Fitting a minibinder to an ECF sigma factor

A binder for this site on the sigma-24 subunit of RNA polymerase (ECF subfamily, from Cyanobacteriota) had two kinds of chemistry to satisfy. Leucines and aromatic rings offered surface to bury away from water, while nearby charged groups would need polar partners if they were covered too.

The target sequence, possibly a single domain, was: MQLPPLPEINDPNVQALSQKSDQELLTLFQRHPERGQYFAAIFCRYGQVIYTLVSTATRSPVQSDYLFVKTWEYIFNEMRSLTLRSATSKISLQSWLINVTAMMINHGQLPPVEEIQYSLSDTPPVFWCYLNQALAQLSGDLRLVLLLSQTFKWSPTRIAAYLQAEGDSVSAADVQDLLSQAYQALGSALPADIQDIYLAQNLITA

The starting minibinder, 72 residues long, was: MSYFSAPFLAFRSSYKGGIFEALVALYLARDYGSPSALVALVKDRRREKRRARGEDDDDDDDDEAILAELFG

Here is the predicted structure of the unmutated complex.
Amino acid sequence: MQLPPLPEINDPNVQALSQKSDQELLTLFQRHPERGQYFAAIFCRYGQVIYTLVSTATRSPVQSDYLFVKTWEYIFNEMRSLTLRSATSKISLQSWLINVTAMMINHGQLPPVEEIQYSLSDTPPVFWCYLNQALAQLSGDLRLVLLLSQTFKWSPTRIAAYLQAEGDSVSAADVQDLLSQAYQALGSALPADIQDIYLAQNLITA
Amino acid sequence: MSYFSAPFLAFRSSYKGGIFEALVALYLARDYGSPSALVALVKDRRREKRRARGEDDDDDDDDEAILAELFG
């Protein structure tokens, strides 16, 4: 199964990283949490290999794409502290990625196809990873207000009543302010280069 | 052409916020649109509040009770 072309393959900054070694990219990724281009370069290098493995292991394209993004989400989180060389072993990045993918194929729990709303083209895996990182940096209050407002379509009045029942002194007007704060915090937490790769293109196209 | 699906493009054209806000809303709806995801978030928020008060980090919140509070 061919991985469809995604925005990062055409980004000049990501393309310029194609000659760096796996260890150089891993080190840059770990050193620069505010830059997404190094992870994007690793994704460009290994995305097709992992997509082929995941697609071969599942029968539903929808489940394949969801397992694919969850595999990269796991890779993203584990790469923050990954050491390829230790006192007792040395492993290539490619071998490590294949081992993680095999683990995800064998032990991942997939929801039924009808419950999966993920679209690879709408939320490419690199963007998914950095958006999740940005969401995780929000306080529980900001994350809860975002989810209740934007996903469950709760009114500010209903959200305020819930937060008051949880012990907070929050008015419906305060909920509107929290929503604004949540989006501002997301914009600040999402790396600028990730925004340039995945969001600037959408601002230009109708 | 954008990489985005036809449903997203239709949503974006009707959405009153900026493009970033529309993408966040659609993303949240696609992965976090289940009651179990909301329950997990409520449990995380409660854990954060307990840690801020210097209390134990043990989580014994009942998922069914949380669901009832949210949707009952």

All structures and outcomes described here were predicted by computer, and none was measured. Each candidate was made from the running best, initially the starting design, and compared with it.

The first candidate combined Y15->F, R30->I and L41->Y and scored level with the running best. In binder helix 2, position 30 traded a salt bridge with target D122 for packing against target Q117, Y118 and W128. The binder's loop residue F15 settled against target Q150, while Y41 in helix 3 gained a hydrogen bond to target R143 and left L144. The separate effects could not be told apart, and the set was not kept.

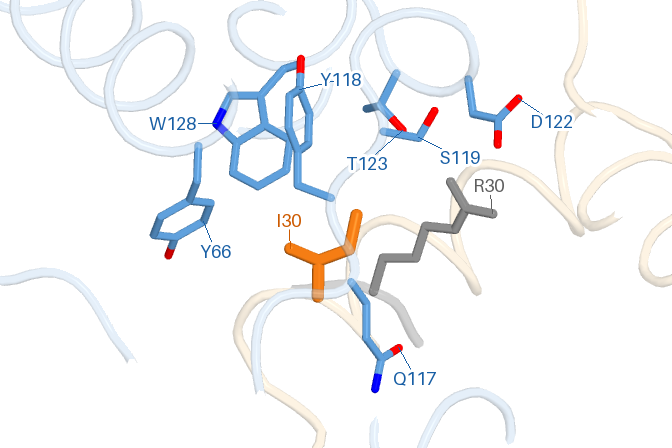
R30->I, with the old side chain in gray, the new one in orange and target residues, including Q117, Y118, D122 and W128, in blue. The close-ups each come from a single predicted structure, whose polar contacts are dashed; some don't hold up in repeat predictions, and the text doesn't count them.

R45->K, in helix 3, scored below the running best. The arginine had lain against target G140, D141 and L144 and formed salt bridges with D141, E166 and D168. With lysine, the binder could not be placed reliably. Since the charge was conserved, arginine's longer reach and broad guanidinium group probably mattered.

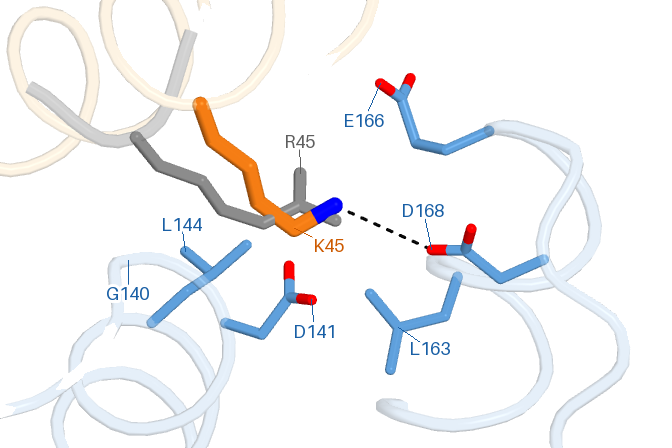
R45->K beside target D141, L144, E166 and D168.

With L70->E in helix 4, the candidate scored below the running best. Leucine had rested on target W154 and Y162, its backbone hydrogen bonded to R158, and the mutant yielded no dependable binding arrangement. A carboxylate, costly to remove from water, was presumably a poor match for those rings.

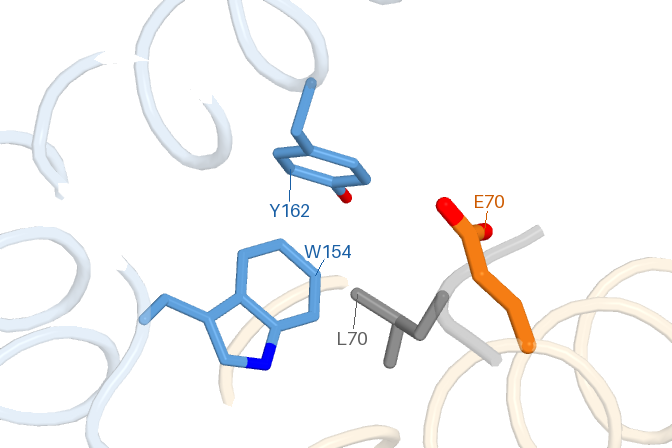
L70->E beside target W154 and Y162.

The loop mutation S34->A scored about even with the running best and was set aside. Both side chains only grazed target F152, suggesting that the hydroxyl contributed little. New contacts elsewhere, including a salt bridge from binder D31 to target K70, brought no evident advantage.

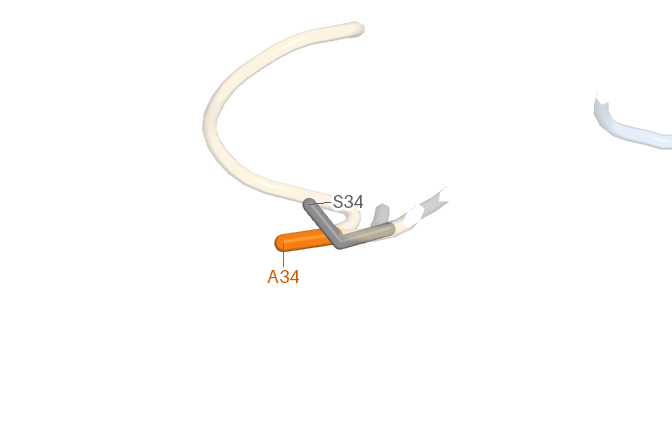
S34->A, with no target residue near enough to draw.

Together, Y3->F, F4->Y and F8->Y scored on a par with the running best, which stayed in place. In the binder's N-terminal loop, position 3 lost target L6 and P7, and position 4 left target D122 and N202, merely brushing Q195. Position 8 in helix 1 had no stable partner before or after. The binder also shifted and shed other packing, so the contacts did not explain the tie.

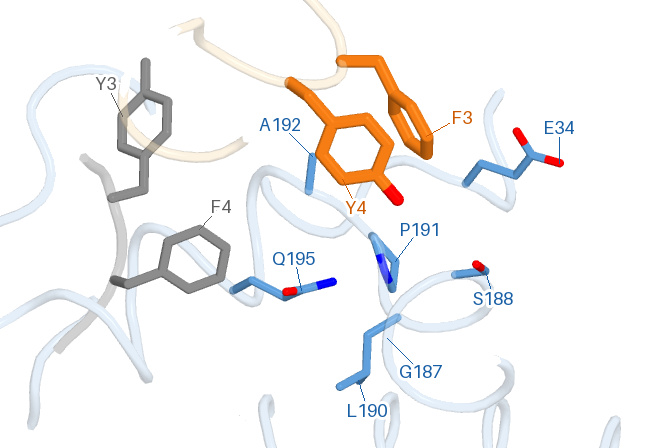
Y3->F and F4->Y near target L190, P191 and Q195, with the old binder overlaid on the new pose.

L67->R, in helix 4, scored much the same as the running best and was not retained. Neither side chain consistently reached the target. Hydrogen bonds from binder Y32 to target N132 and from the binder's L70 backbone to target R158 disappeared without apparent cost.

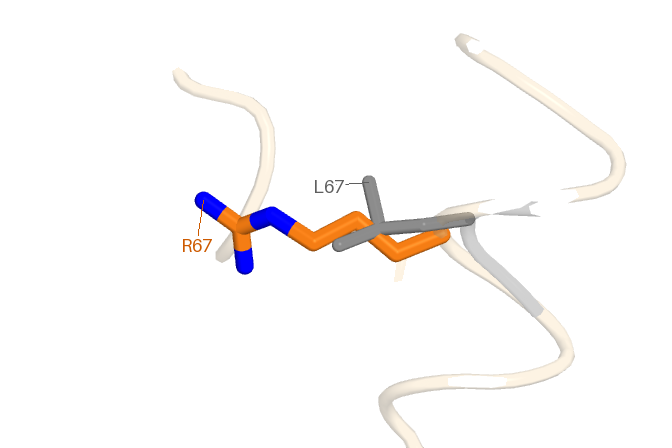
L67->R, with no target residue within drawing distance.

The candidate carrying V24->Y in helix 2 scored below the running best. Valine had nestled against target Y183 and L186, whereas the tyrosine variant gave no trustworthy pose. The likeliest reading was that a large phenolic ring did not fit a space suited to a small nonpolar group.

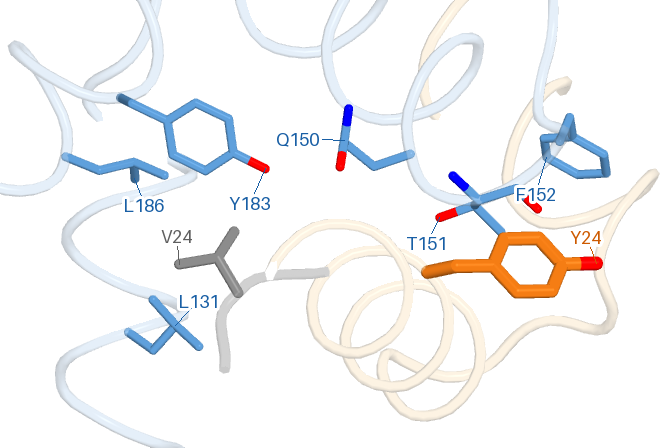
V24->Y near target Q150, F152, Y183 and L186, with the variant overlaid on the earlier pose.

R30->I on its own scored far above the running best and took its place. This helix 2 position again exchanged its salt bridge to target D122 for packing on Q117, Y118 and W128, and binder F8 and L26 now lay against D122. A branched hydrocarbon plausibly suited the aromatic surface better than a flexible, charged chain. By inference, Y15->F, L41->Y or both had masked this benefit in the first candidate.

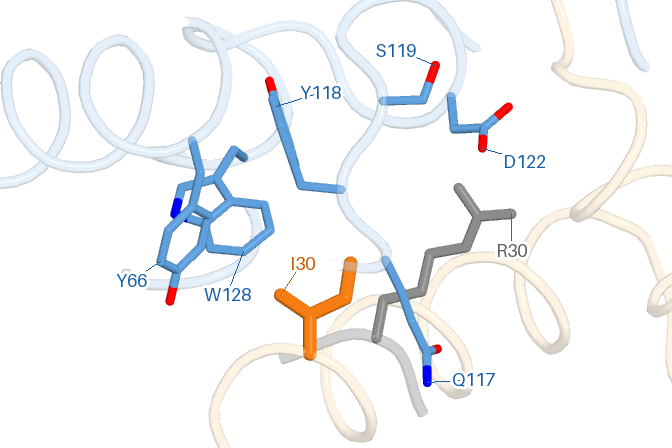
R30->I among target Q117, Y118, D122 and W128.

Next door in helix 2, A29->L scored far below the new running best. Alanine had only skimmed target Q117 and T151, and leucine pressed against both. Elsewhere, however, binder L26 lost target D122, binder D31 lost its hydrogen bond to target Y66, and binder L38 lost target L148. The added bulk may have unseated the surrounding interface.

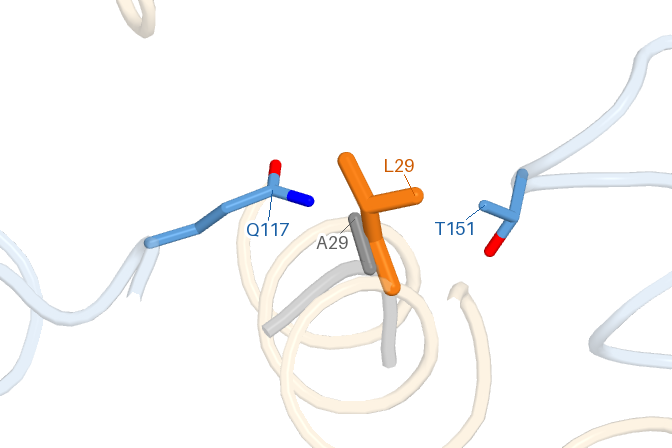
A29->L beside target Q117 and T151.

R45->Y scored below the running best. The ring extended this helix 3 position's packing to target L163 and E166 and hydrogen bonded to D168, but the salt bridges to D141, E166 and D168 were gone. So was the one between binder K49 and target D141. Taken with the lysine result, this suggested that the acidic cluster favored both the charge and the shape of arginine.

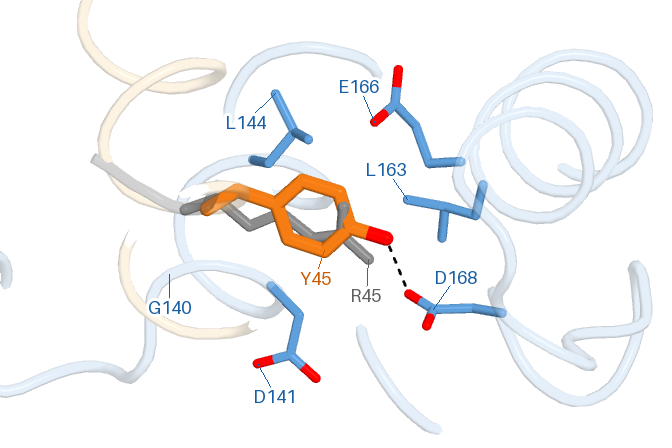
R45->Y among target D141, L144, L163, E166 and D168.

A candidate with Y32->F, E48->S and E69->D scored below the running best. The binder's loop position 32 still touched target L147, and position 69 in helix 4 still held a negative charge near target E166. In helix 3, the short serine lost glutamate's hydrogen bond to the backbone of target G140. That loss was a possible cause, although no mutation was tested separately.

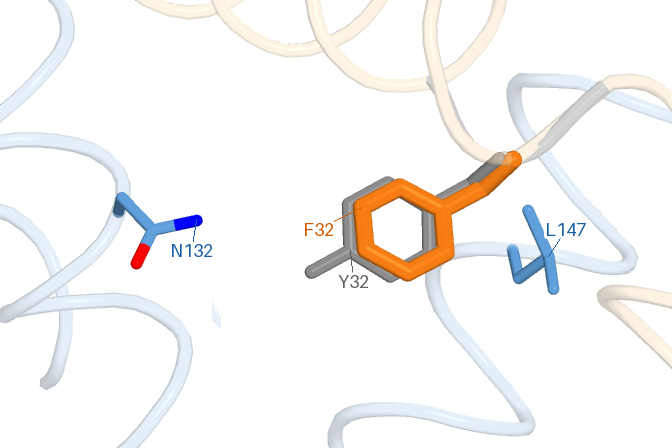
Y32->F beside target N132 and L147.

F8->Y, A25->L and R45->K jointly scored far below the running best. Binder F8 had leaned on target D122, binder A25 in helix 2 had just reached target Q150, and binder R45 had engaged the acidic cluster. No reliable complex emerged for the mutant. Lysine had already been unfavorable alone, but the shares of the other mutations remained unknown.

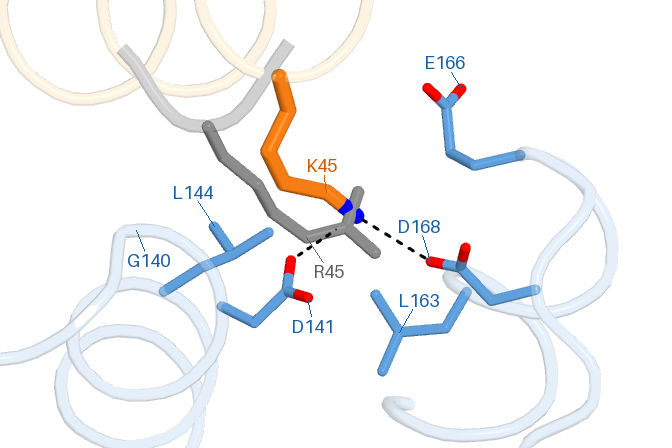
R45->K near target G140, D141, E166 and D168.

D31->N, in the loop after helix 2, scored level with the running best and was not adopted. Asparagine stayed against target W128 but gave up the hydrogen bond to target Y66 and the salt bridge to K70. It also removed a negative charge near target E73, so lost attraction and relieved repulsion may have canceled.

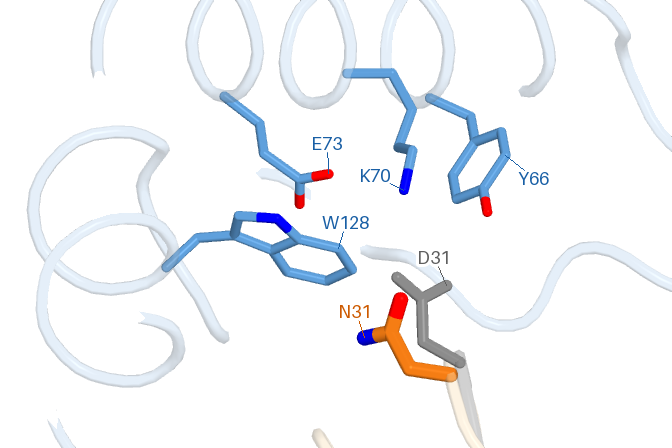
D31->N among target Y66, K70, E73 and W128.

In the N-terminal loop, S5->Y scored far below the running best. Serine had hydrogen bonded to target D122 through both backbone and side chain, while tyrosine found no lasting partner. The binder shifted, its F4 and F8 left D122, and its Y3 lost a backbone hydrogen bond to target S121. The small serine appeared to anchor this whole segment.

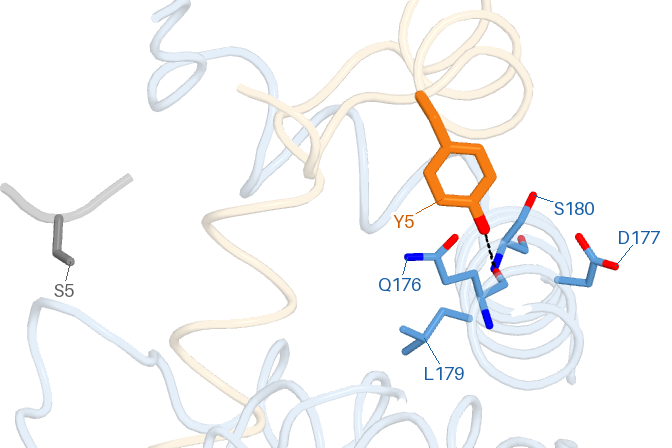
S5->Y near target Q176, D177, L179 and S180, with the old binder overlaid on the new pose.

The combination of L9->Q, L26->Y and Y27->F scored above the running best and replaced it. Position 9 in helix 1 had no stable target contact either way. In helix 2, binder Y26 only brushed target Q117 and D122, where leucine had packed against D122. Binder F27 kept target W128, L131 and N132 and gained T123, but gave up L135 and the hydrogen bond to N132, both of which binder Y32 took over. This rearrangement may have improved the fit, although the gain could be credited only to the mutations as a group.

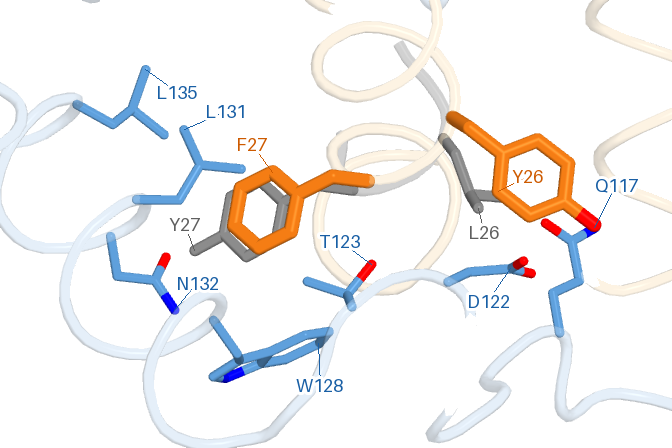
Y27->F and L26->Y among target D122, T123, W128, L131 and N132.

That candidate was the overall best. Carrying L9->Q, L26->Y, Y27->F and R30->I, it scored far above the starting design, and its interface was predicted with confidence.

Its sequence was: MSYFSAPFQAFRSSYKGGIFEALVAYFLAIDYGSPSALVALVKDRRREKRRARGEDDDDDDDDEAILAELFG

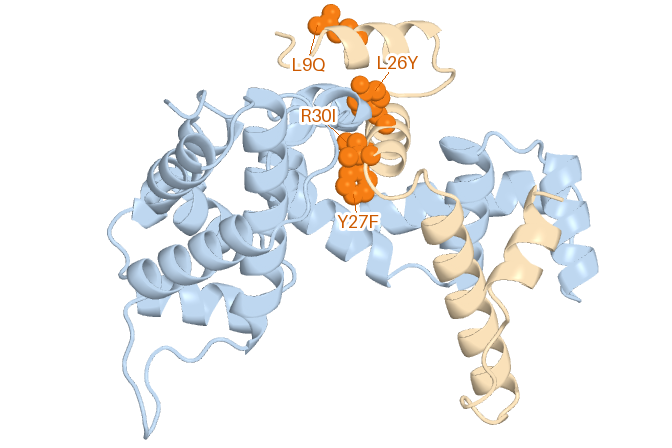
The final complex, with the target in pale blue, the binder in pale orange and side chains that differ from the start as orange spheres.

The predictions favored a binder with a nonpolar face on helix 2: F20 and a compact V24 against target L186 and its neighbors, an aromatic ring at 27 against target W128 and L131, and L28 against target L135 and L146. Isoleucine at 30, beside target Y118 and W128, gave the one gain traceable to a single mutation. Binder L38, L41, L70 and F71 extended the nonpolar contact. The favored polar anchors were a small hydrogen-bonding serine at 5 for target D122 and an arginine at 45 for target D141, E166 and D168. The changes to avoid, by the same predictions, were bulky side chains at binder positions 5, 24 and 29, an acidic one at 70, and substitutes at 45 that kept only arginine's charge or only its bulk.